# Designing a minibinder for a phage ABA sandwich domain-containing protein

The target is a phage ABA sandwich domain-containing protein from a viral metagenome.

Target sequence: MTEIEIDRKMAEKVMGWTVAANVYDEGGSGLWLYNGKLSGETVVKKFADFKPSINITHTFEVVKKMREKGFFLILNDTGCQYRCAFSSHENKAWEIFINKPPNDLYVWEATPQLAICLAALEAVK

Starting binder sequence: MSEREVLLRQLKLIIKYEGAGVPEDVDWRELRERVERGEELSEEEKERVREAAVEAALEEEAEAAQ

Computed backbone of the complex, before any changes:
Amino acid sequence: MTEIEIDRKMAEKVMGWTVAANVYDEGGSGLWLYNGKLSGETVVKKFADFKPSINITHTFEVVKKMREKGFFLILNDTGCQYRCAFSSHENKAWEIFINKPPNDLYVWEATPQLAICLAALEAVK
Amino acid sequence: MSEREVLLRQLKLIIKYEGAGVPEDVDWRELRERVERGEELSEEEKERVREAAVEAALEEEAEAAQ
């Protein structure tokens, strides 16, 4: 999955935005993010300005949204890679506290941005 | 801007990049004619148009970057 594909999935599946081609003369070409119907009143920003796959500040917008959905970030720096999972706090927090989560719940990536984004995508399936 | 105008602008972009990454399984010119006549597209058809316009916009950006 490419960074652009990850960024699109974060916008659509986590943030709840619609990715669409710019249809307004004043906005220029390219892709835009809309929170609802495609109109000037629902415009969020350019898609190019939302890169959670590589920009840690944007990655943490995803984390904040996941928290609003009831998911807790679990992120470890293991030295070689980052591992990440999002956990529902009501049913999983006690199990995580008592026992380490199974390794197959974690996403493992070279960067925290990728680990967080792909874990978020896994959680919202 | 009206929903009809949004669809027509999306279709203009789609037709410009038809065959260059945009799906060929839909007759986009026929769809544009239906919208120009005032026909209401189904939600599935509108979603299809939006998705194809995204692919066309990606193609446009790729050309500009060369």

All structures and binding effects described here are predicted by computer rather than measured in a laboratory.

## The third helix and the target's strands

What happens when the binder's third helix takes the mutation A to L at position 57?

Result: The predicted effect is strongly negative. In the parent sequence, meaning the best design so far, A57 rests against target L31. With leucine there, the model finds no reliable way to dock the binder. Both side chains are nonpolar, so size is the likely problem: a space that suits a methyl group may not admit a leucine.

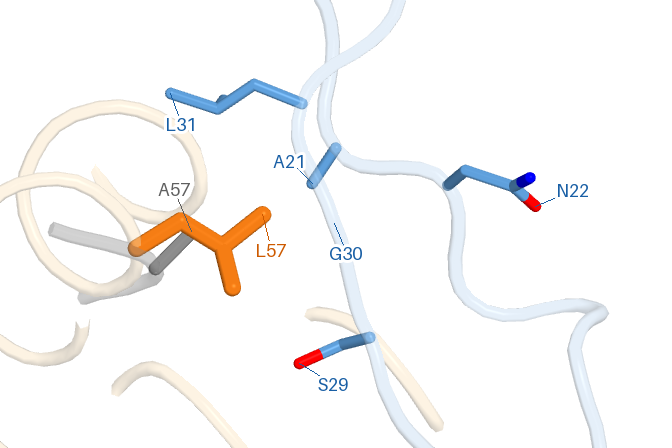
A to L at position 57 near target A21, G30 and L31, with the old side chain in gray, the new one in orange and target residues in blue. The close-ups each come from a single predicted structure, whose polar contacts are dashed; the description keeps to bonds found in a majority of the models.

How does the binder fare with M to N at position 1, R to F at position 50 and A to K at position 57?

Result: This mutant is far less likely to bind, by the model, and its placement is uncertain. In the parent sequence, M1 touches target V23 and Y24, while R50 lies on T18 and A20 and hydrogen bonds to the V19 backbone. Phenylalanine removes a positive charge near target R8, but its side chain cannot form that hydrogen bond. Lysine also crowds position 57, and asparagine makes position 1 polar. Any of these could be responsible.

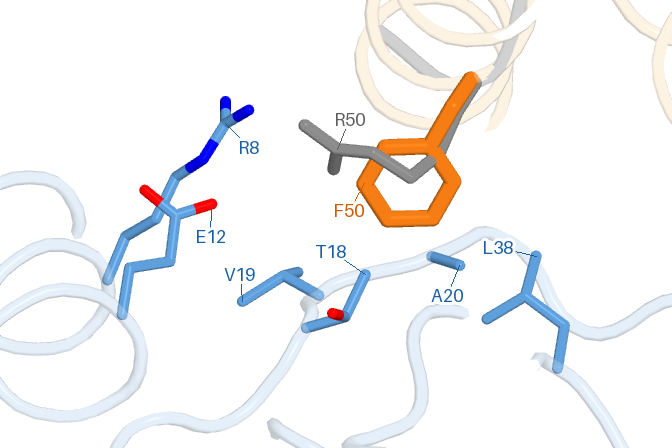
R to F at position 50, overlaid on the parent pose, near target R8, T18, V19 and A20.

What about L to K at position 13, R to K at position 48 and R to Y at position 50?

Result: The mutant is expected to be a much stronger binder, and it becomes the parent sequence with all three mutations. Y50 keeps the hydrogen bond to the target's V19 backbone and the contact with A20, without placing a positive charge beside target R8. K13 only grazes the target, as L13 did, and position 48 has no lasting contact before or after.

Elsewhere, binder E51 gains a salt bridge to R8, Q10 meets V23, and V6 moves from V23 to Y24. Binder M1 loses V23, and V54 loses V19. Relief of charge repulsion at position 50 is a plausible reason for the gain, though no mutant tests that mutation alone.

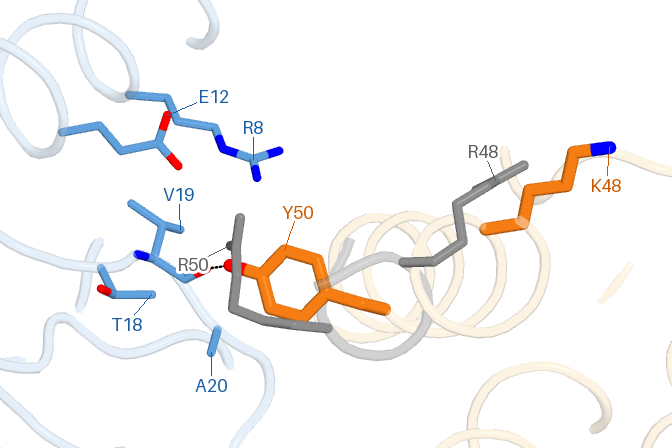
R to Y at position 50 and R to K at position 48, shown with target R8, T18, V19 and A20.

## Target R8 and the loop around V23

What does E to R at position 51 do?

Result: Here the predicted effect is large and negative, and no dependable complex emerges. Binder E51, on the third helix, forms a salt bridge with target R8. Arginine replaces that attraction with two positive charges facing each other, which probably explains the loss.

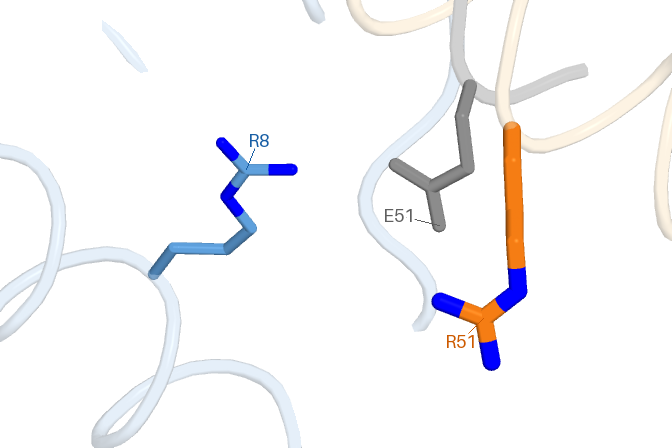
E to R at position 51 beside target R8.

Suppose the binder takes R to M at position 9, E to L at position 51 and E to M at position 60. What follows?

Result: A much weaker binder is expected, with no settled position on the target. In the parent sequence, R9 on the first helix hydrogen bonds to the backbone of target V23 and D25. E51 pairs with R8, and E60 touches S29 and hydrogen bonds to the G30 backbone. The nonpolar replacements cannot make such bonds with their side chains, although the share of each in the loss is unknown.

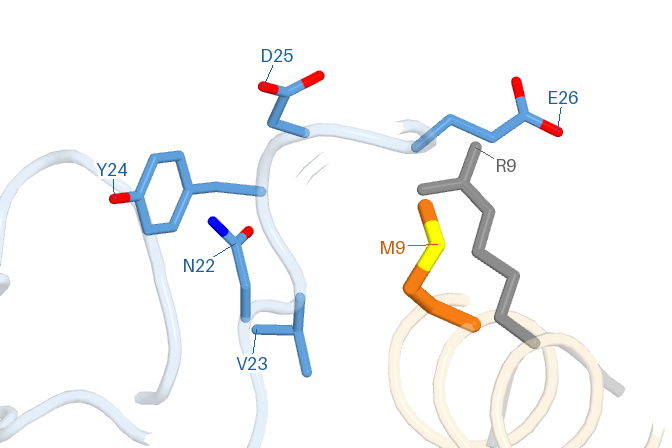
R to M at position 9 beside the target loop from N22 to E26.

How do R to H at position 9, E to K at position 51 and A to L at position 53 compare with the parent sequence?

Result: By the model, binding becomes far less likely, and the docking is unreliable. Histidine is shorter than binder R9 and may not reach the target's loop backbone. Lysine reverses the charge facing target R8, as arginine did. Binder A53 only brushes target A21, and the effect of enlarging it cannot be separated from the other mutations.

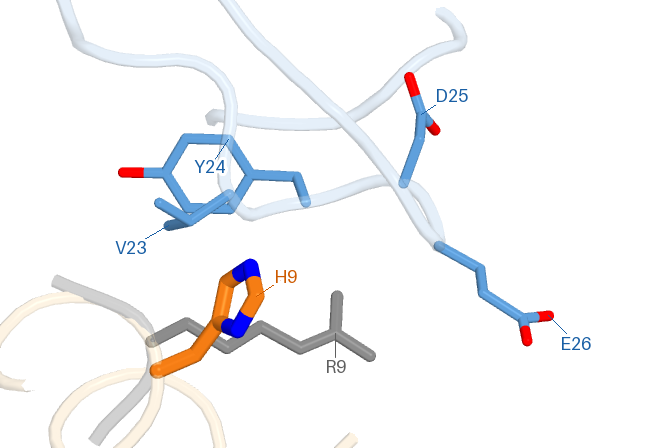
R to H at position 9, overlaid on the parent pose, with target V23, Y24, D25 and E26.

## The surface around target L31

What comes of L to M at position 58, E to A at position 60 and E to F at position 61, all on the third helix?

Result: The predicted effect is strongly negative. Where binder L58 touched target L31, M58 also reaches R8, V19 and F47. F61 lies against I4, L31, F47 and A48, but loses the hydrogen bond that E61 made to the L31 backbone. A60 gives up both S29 and the bond to G30.

The rest of the binder shifts too: E55 pairs with R8 and V6 trades Y24 for V23, while R9 no longer leans on V23, nor Y50 on A20. The wider nonpolar contact apparently fails to make up for the lost bonds and altered fit.

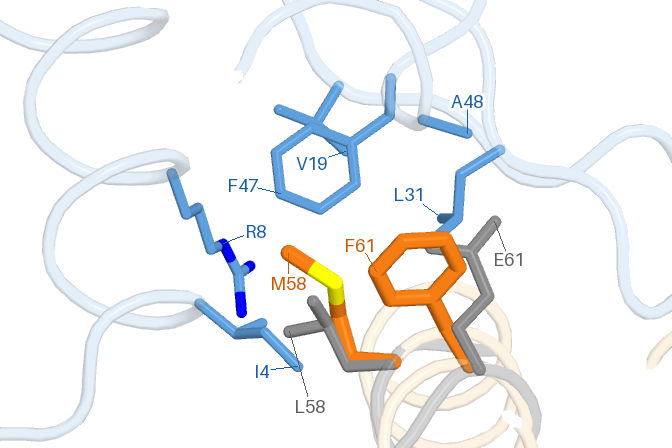
E to F at position 61 and L to M at position 58, with the old binder overlaid on the new pose, near target I4, R8, V19, L31, F47 and A48.

What if the mutations are M to A at position 1, Y to V at position 50 and V to W at position 54?

Result: This mutant is expected to bind much more weakly, and the model cannot place it with confidence. Alanine shortens the side chain that touched target Y24. Valine removes the tyrosine that lay on A20 and bonded to the V19 backbone. Tryptophan puts a large double ring where binder V54 met L31. Lost contact, crowding or both could be at work.

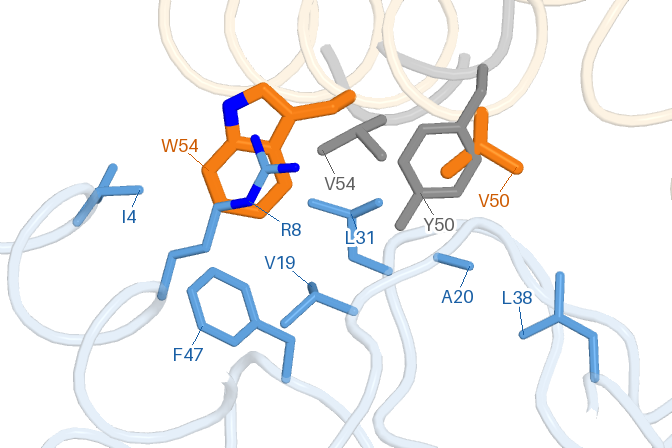
V to W at position 54 and Y to V at position 50, shown with target R8, V19, A20, L31 and F47.

How does L to F at position 58 fare on its own?

Result: The mutant is much less likely to bind, by the model, which yields no trustworthy arrangement of the two chains. Binder L58 sits against target L31. Phenylalanine is also hydrophobic, but its broad, rigid ring may not fit the same space.

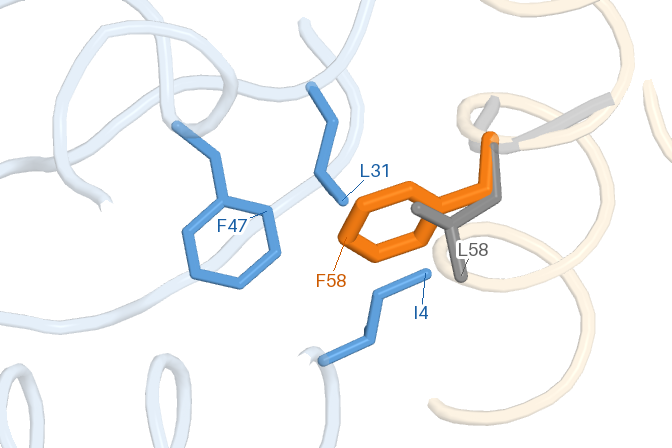
L to F at position 58, overlaid on the parent pose, near target I4, L31 and F47.

What does A to L at position 57 do in the present parent sequence, which carries K13, K48 and Y50?

Result: The predicted effect is again large and negative, with the docking left unresolved. Binder A57 now nestles against target A21, G30 and L31. The same outcome in two backgrounds suggests that the helix lies too close to the target here to accept a bulky side chain.

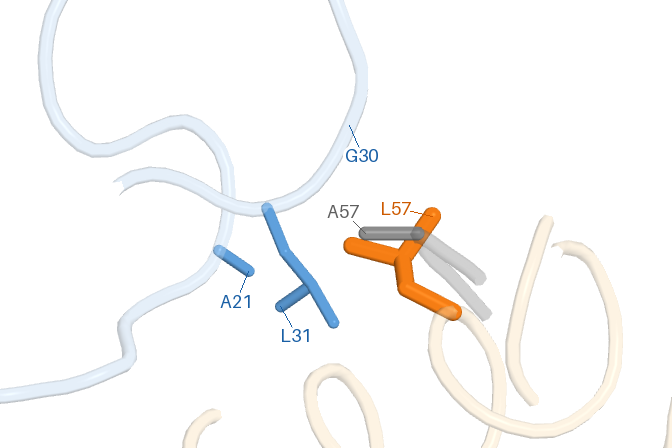
A to L at position 57 beside target A21, G30 and L31.

## The V23 loop and the V19 strand

What is the effect of R to Q at position 9?

Result: A far weaker binder is expected, and no convincing complex forms in the model. Binder R9 lies along target V23 and bonds to the backbone of V23 and D25. Glutamine can donate hydrogen bonds, but it is shorter and uncharged. This loop, which carries the acidic D25 and E26, seems to favor arginine's reach and positive charge.

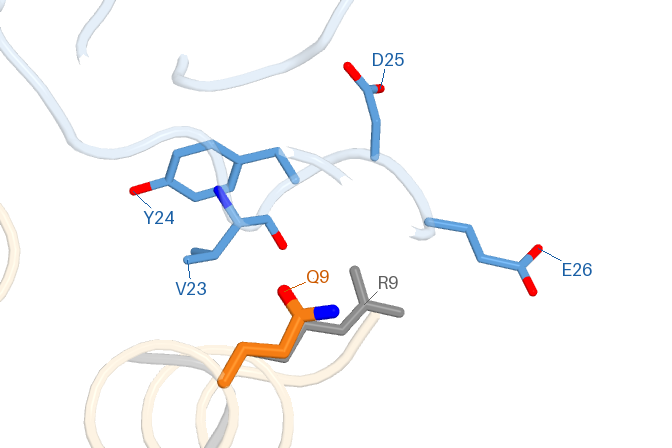
R to Q at position 9, overlaid on the parent pose, with target V23, Y24, D25 and E26.

And how does the binder respond to R to K at position 9, E to Y at position 51 and E to Q at position 60?

Result: Binding is far less likely, by the model, and the binder's location is uncertain. Lysine keeps the charge of R9 but lacks its flat, branched hydrogen-bonding tip. Tyrosine cannot form the salt bridge to target R8, and glutamine neutralizes the residue beside target S29 and G30. Because these arrive together, the mutant does not show whether lysine alone could replace R9.

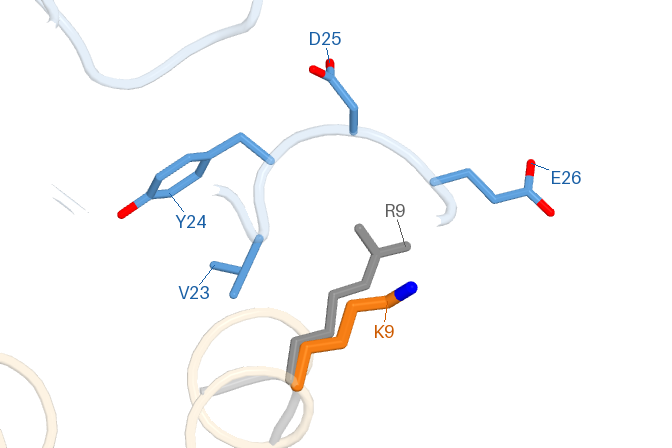
R to K at position 9, overlaid on the parent pose, beside target V23 through E26.

What happens with Y to W at position 50?

Result: The predicted effect is negative by a wide margin. W50 covers target T18, A20 and L38, but the hydrogen bond from Y50 to the V19 backbone is gone. Binder K13 gains a bond to the G28 backbone, while V6 loses Y24. The bond to V19 may matter more than the extra surface, since both arginine and tyrosine make it.

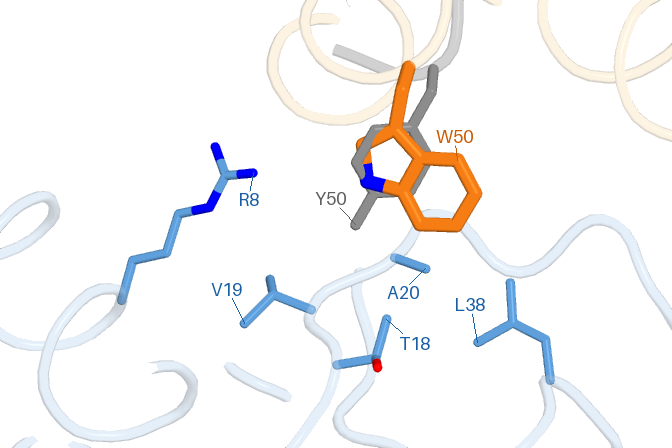
Y to W at position 50 near target T18, V19, A20 and L38.

Where do Q to L at position 10, K to R at position 13 and L to E at position 58 lead?

Result: The mutant is expected to be a much weaker binder and has no well-defined docking. In the parent sequence, Q10 touches target V23, and K13 skims A21, V23, G28 and S29. Glutamate at position 58 puts a charge where leucine met the nonpolar L31. That makes it a reasonable suspect, but the first-helix mutations may contribute.

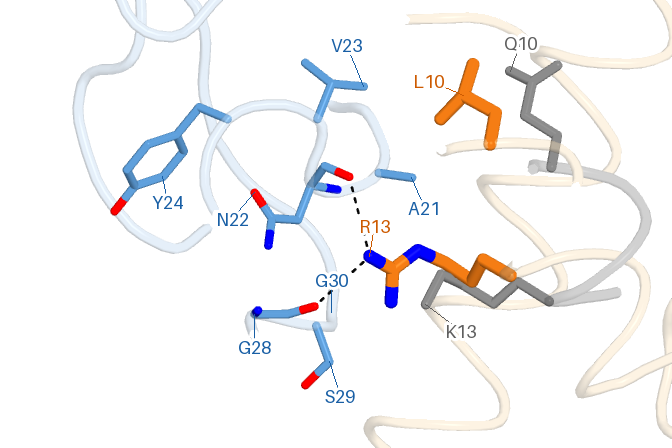
K to R at position 13 and Q to L at position 10, shown with target A21, V23, Y24, G28 and S29.

## Contacts near the binder's two ends

What does E to Q at position 61 do?

Result: By the model, this mutant is far less likely to bind. Like E61, Q61 touches target G30 and L31 and hydrogen bonds to the L31 backbone. The mutation removes a negative charge with little change in shape, but the contacts do not explain the loss.

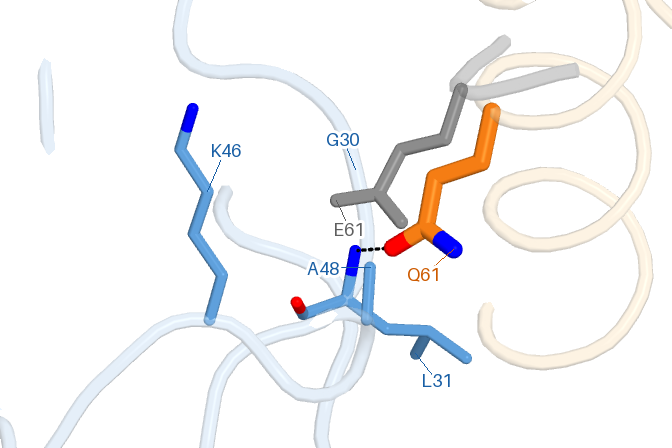
E to Q at position 61 with target G30, L31, K46 and A48.

How about L to I at position 58?

Result: The predicted effect is strongly negative. I58 still touches target L31, and binder K13 gains a hydrogen bond to the G28 backbone, so the contacts offer no clear cause. Isoleucine branches closer to the backbone than leucine and is somewhat less suited to helices, which might disturb the fit.

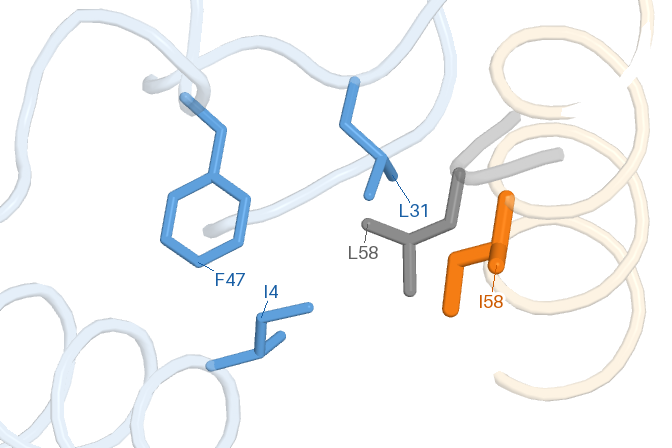
L to I at position 58 near target I4, L31 and F47.

What follows from M to L at position 1?

Result: This mutant is expected to be a stronger binder and becomes the parent sequence. Position 1, in the loop ahead of the binder's first helix, touches target Y24 both before and after. Leucine is less flexible than methionine and may settle more readily against the aromatic ring, though the unchanged contact cannot confirm this.

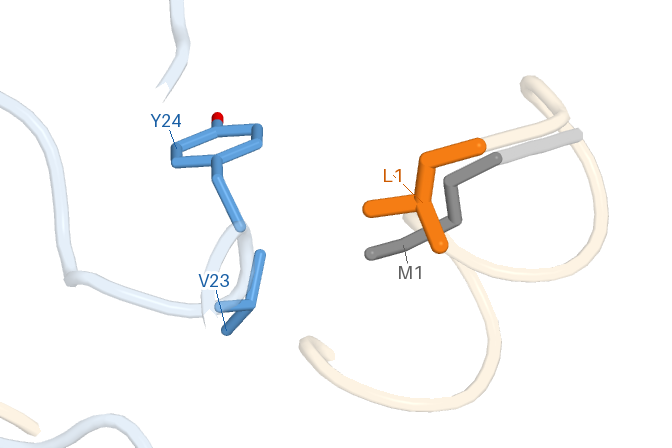
M to L at position 1 beside target V23 and Y24.

How does the binder fare with V to F at position 6, E to W at position 51 and E to H at position 61?

Result: Binding is much less likely, by the model, and no reliable complex is found. Phenylalanine adds bulk where binder V6 meets target Y24. Tryptophan removes the salt bridge to R8, and histidine replaces the glutamate bonded to the L31 backbone. Other single mutations at positions 51 and 61 were already unfavorable, so little can be concluded about position 6.

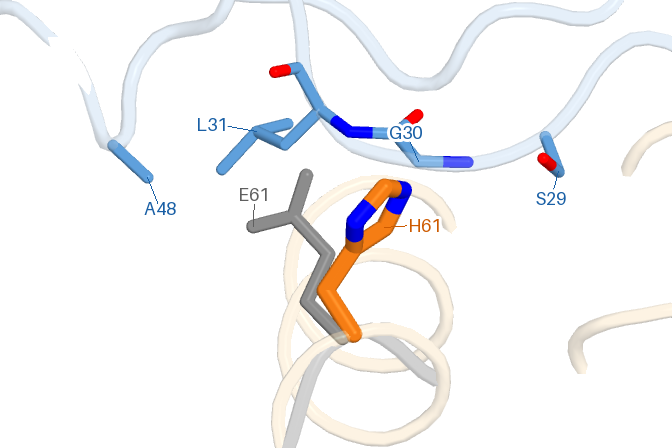
E to H at position 61, overlaid on the parent pose, with target S29, G30, L31 and A48.

## What the predictions favor

The best design carries M to L at position 1, L to K at position 13, R to K at position 48 and R to Y at position 50. It is expected to be a much stronger binder than the starting sequence, and its interface is modelled with confidence.

Final binder sequence: LSEREVLLRQLKKIIKYEGAGVPEDVDWRELRERVERGEELSEEEKEKVYEAAVEAALEEEAEAAQ

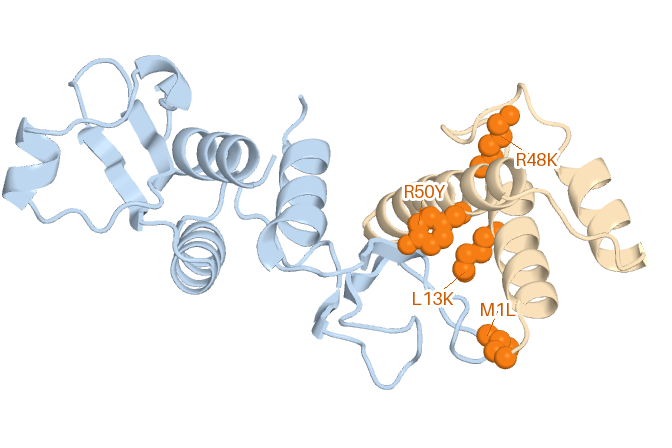
The final complex, with the target in pale blue, the binder in pale orange and side chains that differ from the start as orange spheres.

On the binder's first helix, the predictions favor arginine at position 9, which in the final design bonds to the target's V23 backbone and forms a salt bridge with E26. Around it, binder Q10 touches V23, while L1 and V6 give Y24 nonpolar partners.

On the third helix, they favor tyrosine at position 50, bonded to the target's V19 backbone, and glutamate at position 51, paired with R8. Target L31 is best met by valine at position 54, a small alanine at 57 and leucine in particular at 58. Glutamates at positions 60 and 61 bond to the backbone of G30 and L31. The evidence at 54 and 60 comes only from combined mutations, while at 61 even glutamine alone falls well short.

The predictions argue against positive charge facing target R8, extra bulk at position 57, a differently shaped side chain at 58, and trading hydrogen bonds to the target's backbone for broader hydrophobic contact.